# A nanobody against PapB

The target is PapB, the major pilus subunit operon regulatory protein of Enterobacteriaceae.

Target sequence: MDGVVSDYNFFLEKSHCSRIRRGVIKPGILTDEQYELLIELSPVYSSKIIYAMRDYLVAGHPRKTVCERHNVSNGYLSTSLKKLYYTNSVVIRLMQIYKSNHQ

Starting nanobody, numbered sequentially and not by an antibody scheme: QVQLVESGGGLVQAGGSLKVSCAASGRTYTPLIEAWFRQAPGKEREFVSGIRFSGRTEYADSVKGRFTISRDNTKNTVSLQMDSLKPEDTAVYYCAAADRFRLDITDPGGYDYWGQGTQVTVSS

A model of the two together, with the target as the first chain:
Amino acid sequence: MDGVVSDYNFFLEKSHCSRIRRGVIKPGILTDEQYELLIELSPVYSSKIIYAMRDYLVAGHPRKTVCERHNVSNGYLSTSLKKLYYTNSVVIRLMQIYKSNHQ
Amino acid sequence: QVQLVESGGGLVQAGGSLKVSCAASGRTYTPLIEAWFRQAPGKEREFVSGIRFSGRTEYADSVKGRFTISRDNTKNTVSLQMDSLKPEDTAVYYCAAADRFRLDITDPGGYDYWGQGTQVTVSS
């Protein structure tokens, strides 16, 4: 029982990490319109972290600079970015489905 | 506690210009959306202009090319420069702010804070 639950939880964690990796966004490449859309779709609500992630994803500022400027921890920034990366991974999957249906 | 106070309203002749401003107090971070709405007697409150956290702006069709929204984060103010004013622009002008981002910024129901309004009257 415990071994089966542990294997199941490991599988779920690995699947989630893999999905986040598929949606990773290189800092500085997003347009503001793209970022707005991702924020609309993501469970991220704090103005503070939304402005911080904008500096990273849109403006391309280094993580250390962003954290110091906005008084956010590196852990909070990382956790919040993962929410956007997960959302972006879902968007990419939807795009692939729509492309297949169009073709 | 966020408080918004409009200023700069008044009486102006058609073809003239006026600038209304909105000063914000009681917040620790810039809102995600700031906007101007207006309400003429007997009419519903309507969207005039808005500015997103990104700096991207939006204007109602009736004011495009005549009105310019701007934000000064160092002074916690948002302003609306109104040029080529028409009698139809006569209304109470309200500033509004939202702490939660929504893609549709034209809906008054999406705003958390409202000012008391400033009267703009355009004589013919």

All structures and effects described here come from computation, and none from experiment.

## The binder loops at target E36, E40 and Y51

The first variant, R102L in CDR3, is computed to be strongly unfavorable against the starting design, which remains the template. Binder R102 only grazes target E40, yet with leucine there the complex cannot be modelled reliably. So slight a contact does not explain the loss; arginine may complement the acidic surface from a distance or support the loop.

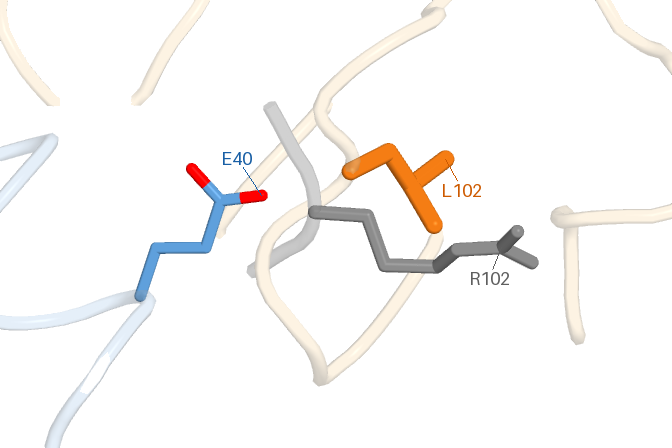
R102L beside target E40, with the old side chain in gray, the new one in orange and target residues in blue. Dashes in these pictures mark polar contacts in a single prediction; some don't hold up in repeat predictions, and the text doesn't count them.

With L32A in CDR1, predicted binding is reduced. Binder L32 rests against target S47, I50 and Y51, and the alanine variant has no dependable pose. A methyl group is probably too short to cover this largely nonpolar patch.

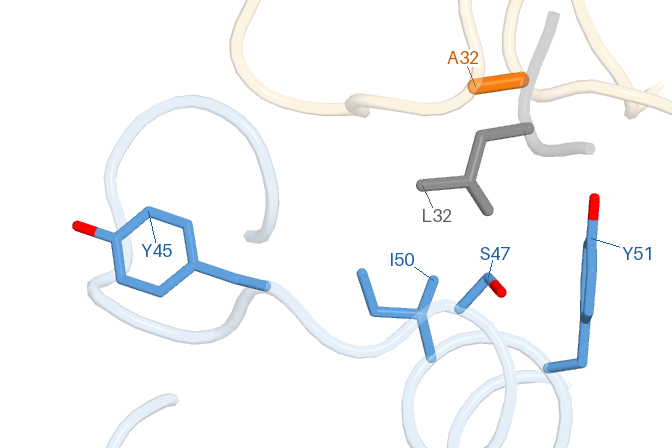
L32A with target Y45, S47, I50 and Y51.

R56N/R102N is also computed to be unfavorable. In the template, binder R56 of CDR2 lies against target E33 and forms a salt bridge with E36. The variant's placement is uncertain. Removing two positive charges near target glutamates is a plausible cause, though the edits cannot be judged separately.

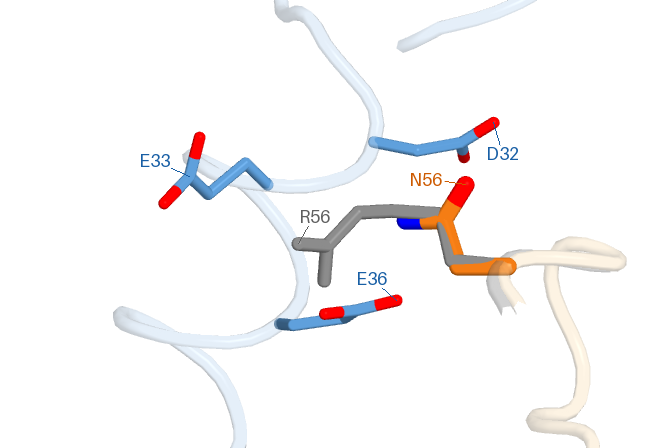
R56N, with the variant laid onto the template's pose, near target D32, E33 and E36.

R102I reduces predicted binding, and the starting design is kept. As with leucine, a faint contact with target E40 gives way to an unresolved binding mode. Neither aliphatic side chain seems to supply what arginine does.

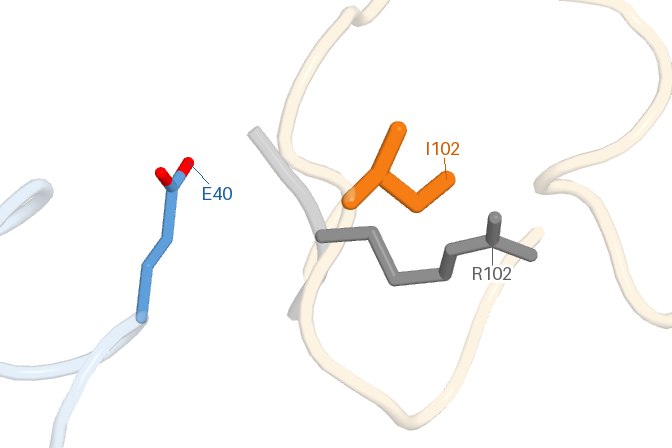
R102I beside target E40.

S54T/L103F improves predicted binding and becomes the template. Binder T54 retains serine's hydrogen bond to target E36, its backbone hydrogen bond to target R54 and its packing on D32 and E36, while adding packing on R54. Binder F103 keeps the backbone hydrogen bond to target E40, but its packing shifts from L37 and E40 to E33, E36 and L37. Both edits add nonpolar surface while preserving polar bonds, and either could account for the gain.

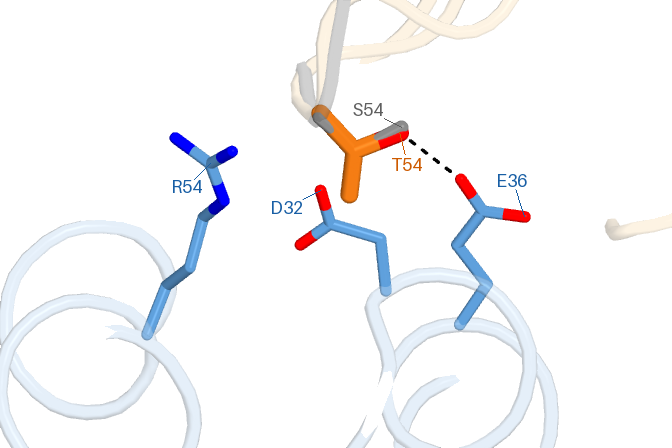
S54T among target D32, E36 and R54.

## The surface around target Y51

L32F/F53A is computed to be highly unfavorable. Binder L32 and F53 both touch target I50 and Y51, and F53 also reaches Y35 and E36. No credible pose emerges for the variant. A ring at binder position 32 apparently cannot make up for the one removed at 53, and may itself crowd the site.

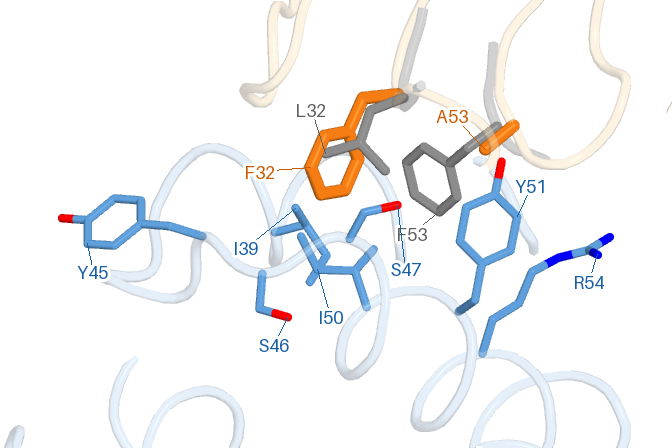
L32F/F53A, with the variant laid onto the template's pose, near target I39, Y45, S46, S47, I50, Y51 and R54.

Predicted binding falls sharply with L32Q/R52G, again without a well-defined complex. Glutamine puts a polar amide where leucine meets target I50 and Y51. Glycine removes binder R52, which in this template packs against target E36 and forms a salt bridge with it. Either change could be responsible.

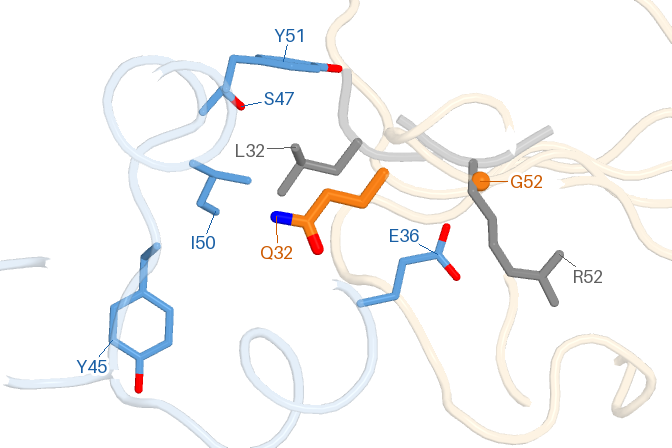
L32Q/R52G with target E36, Y45, S47, I50 and Y51.

T30W in CDR1 is computed to be favorable and is carried forward. Like threonine, tryptophan lies against target Y51, and the residue now also makes a backbone hydrogen bond to S47. Neighboring binder Y29 gains packing on target Y51 and a hydrogen bond to H70, while binder T54 loses its contacts with target R54. The broad indole may seat CDR1 well enough to outweigh that loss.

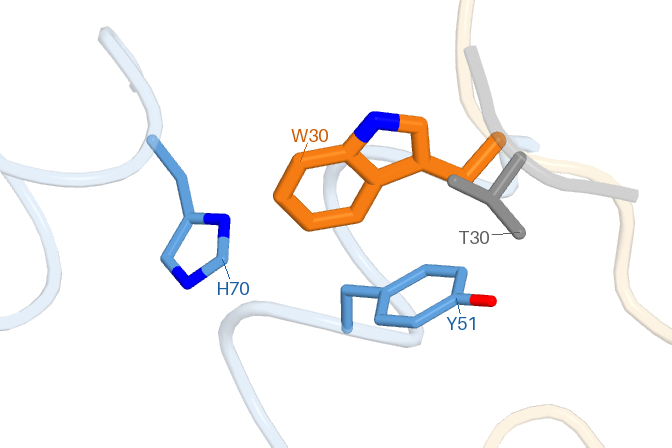
T30W with target Y51 and H70.

## Target E36 and the surrounding contacts

R52S greatly reduces predicted binding, so the template retains arginine. Serine makes a hydrogen bond to target E36 in place of the salt bridge and packing. Binder T54 regains packing on target R54, but binder P31 loses its backbone hydrogen bond to target Y51. In this background, the smaller neutral residue appears to unsettle contacts beyond its own.

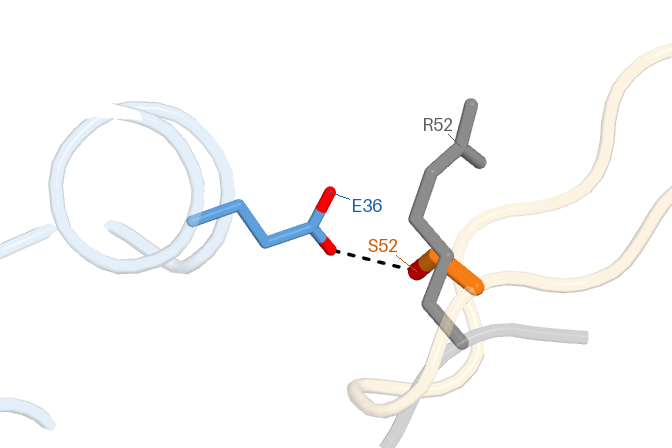
R52S beside target E36.

For F53N/F103Y, the computed effect is strongly unfavorable. Binder N53 touches only target Y51, giving up Y35, E36 and I50. Binder Y103 keeps target L37 and the backbone hydrogen bond to E40, but leaves E33 and E36. CDR1's contacts also rearrange, and a new salt bridge from binder R56 to target E33 does not rescue the variant. Lost packing at both positions is a likely cause.

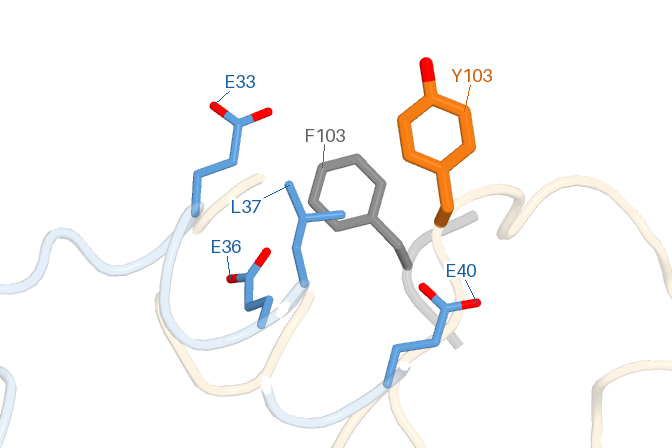
F103Y with target E33, E36, L37 and E40.

Y29K/R52Y leaves predicted binding much reduced. Binder Y29 had packed on target S47, K48 and Y51 and hydrogen-bonded to H70, whereas lysine touches only Y45. Binder Y52 still lies against target E36, without a salt bridge. CDR1 seems to shift: its W30 gains a backbone hydrogen bond with target Y45, while its P31 loses the bond to Y51. Neither edit can be singled out.

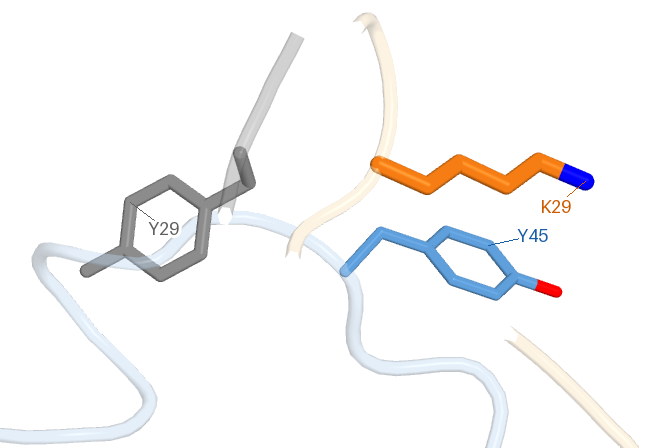
Y29K near target Y45, with the template laid onto the variant's pose.

E34D/R52S is computed to be favorable and becomes the template. Binder S52 again trades the salt bridge for a hydrogen bond to target E36, and binder position 34 has no steady target contact as either acid. Binder F53 and T54 regain contact with target R54, including T54's backbone hydrogen bond. Binder L32 loses target Y51, and binder R56 stops packing on target D32 and E33.

Because R52S alone is strongly unfavorable on the same template, E34D makes the difference in the presence of serine. Its direct contacts do not explain why. Perhaps the shorter acid suits the binder's own structure once R52 is gone; E34D is not tried alone.

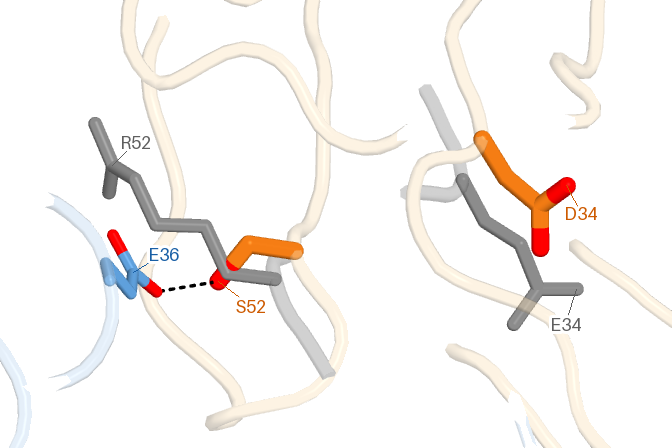
E34D/R52S with target E36.

## CDR2 and CDR1 against the target helices

F53L/R102Y is computed to be very unfavorable, and its pose is unreliable. Binder F53 now spans target Y35, E36, I50, Y51 and R54, a surface that leucine may cover poorly. However, replacing binder R102, with its marginal contact to target E40, is unfavorable in the single edits too, so the loss cannot be assigned to F53L.

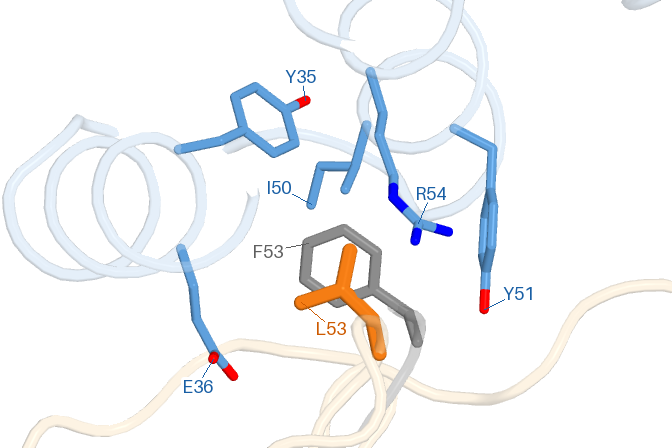
F53L with target Y35, E36, I50, Y51 and R54.

With F53M alone, predicted binding is reduced and phenylalanine stays. Methionine keeps target Y35, E36, I50 and Y51, gains I39 and loses R54, while binder L32 regains target Y51. Since the contacts are so similar, shape may matter: a flat, rigid ring probably fits among the tyrosines better than a flexible chain.

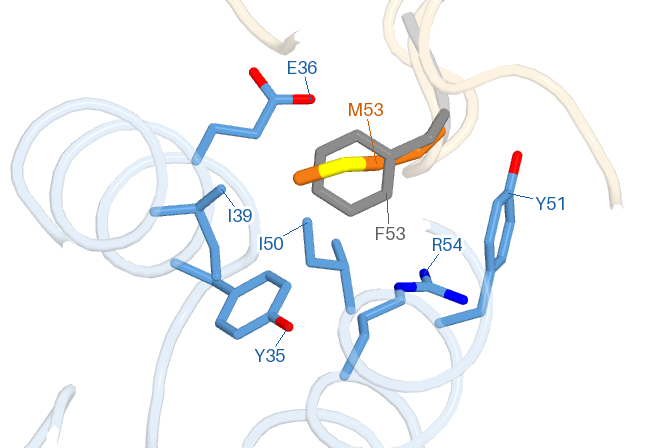
F53M with target Y35, E36, I39, I50, Y51 and R54.

T54R brings a large reduction in predicted binding, with no trustworthy model of the complex. Binder T54 sits among target D32, E36 and R54, hydrogen-bonded to E36 and, through the backbone, to R54. The acids might seem to invite arginine, but it is probably too long for a site that accepts serine and threonine, and it could repel target R54.

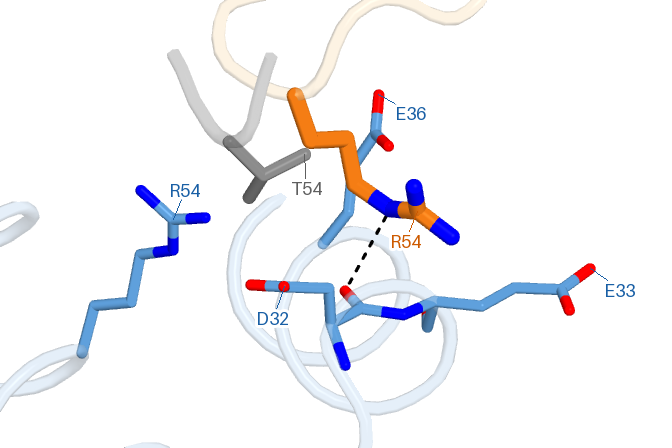
T54R with target D32, E33, E36 and R54.

W30F/L32G is computed to be markedly unfavorable and is not kept. Binder F30 only brushes target S47 and Y51, without the backbone hydrogen bond of W30, and G32 loses leucine's packing on target S47 and I50. Binder P31 now lies against all three, but binder Y29 loses target S47, K48 and H70. Together, the smaller residues appear to let CDR1 slip.

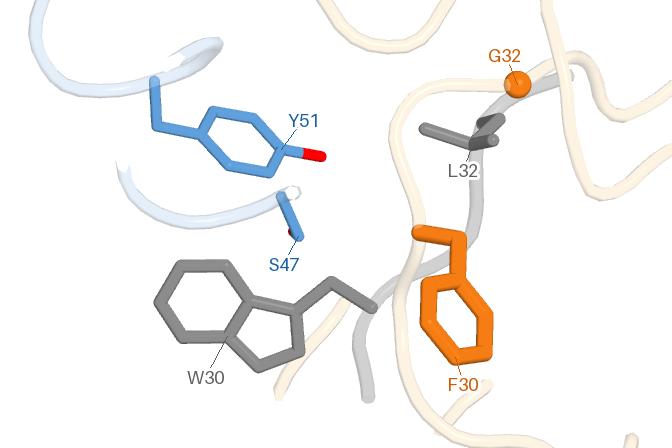
W30F/L32G near target S47 and Y51, with the template laid onto the variant's pose.

## The whole interface

The best design carries T30W/E34D/R52S/S54T/L103F. Its predicted binding is greatly improved over the start, and its interface is modelled with confidence.

Final sequence: QVQLVESGGGLVQAGGSLKVSCAASGRTYWPLIDAWFRQAPGKEREFVSGISFTGRTEYADSVKGRFTISRDNTKNTVSLQMDSLKPEDTAVYYCAAADRFRFDITDPGGYDYWGQGTQVTVSS

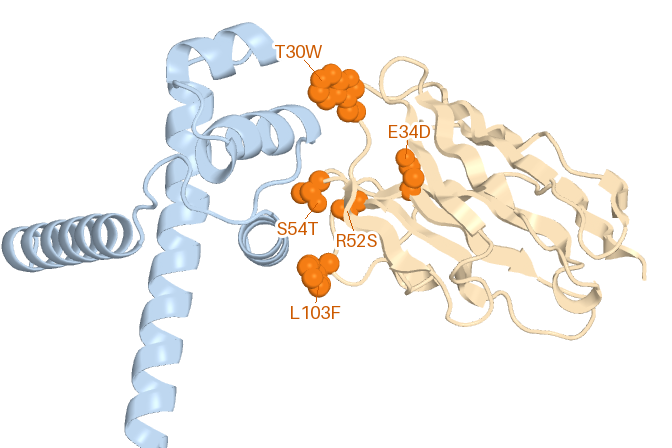
The final complex, with the target in pale blue, the binder in pale orange and side chains that differ from the start as orange spheres.

Around target S47, I50 and Y51, the predictions favor substantial aromatic and aliphatic side chains: binder Y29, W30 and L32, with F53 extending to target Y35 and R54. Around target E36, they favor small hydroxyl residues at binder positions 52 and 54, along with the R56 salt bridge. Serine at 52 is favored only in the company of binder D34. In CDR3, F103, introduced together with T54, covers target E33, E36 and L37 and keeps a backbone hydrogen bond to E40. The unedited binder F101 lies on target E36, I39 and E40, and binder R100 on target Y45.

On the binder, the predictions argue against shrinking L32, removing the ring of F53, placing arginine at 54 or making R52S alone. They also favor keeping R102, since every variant that replaces it is computed to be unfavorable despite how little it touches the target.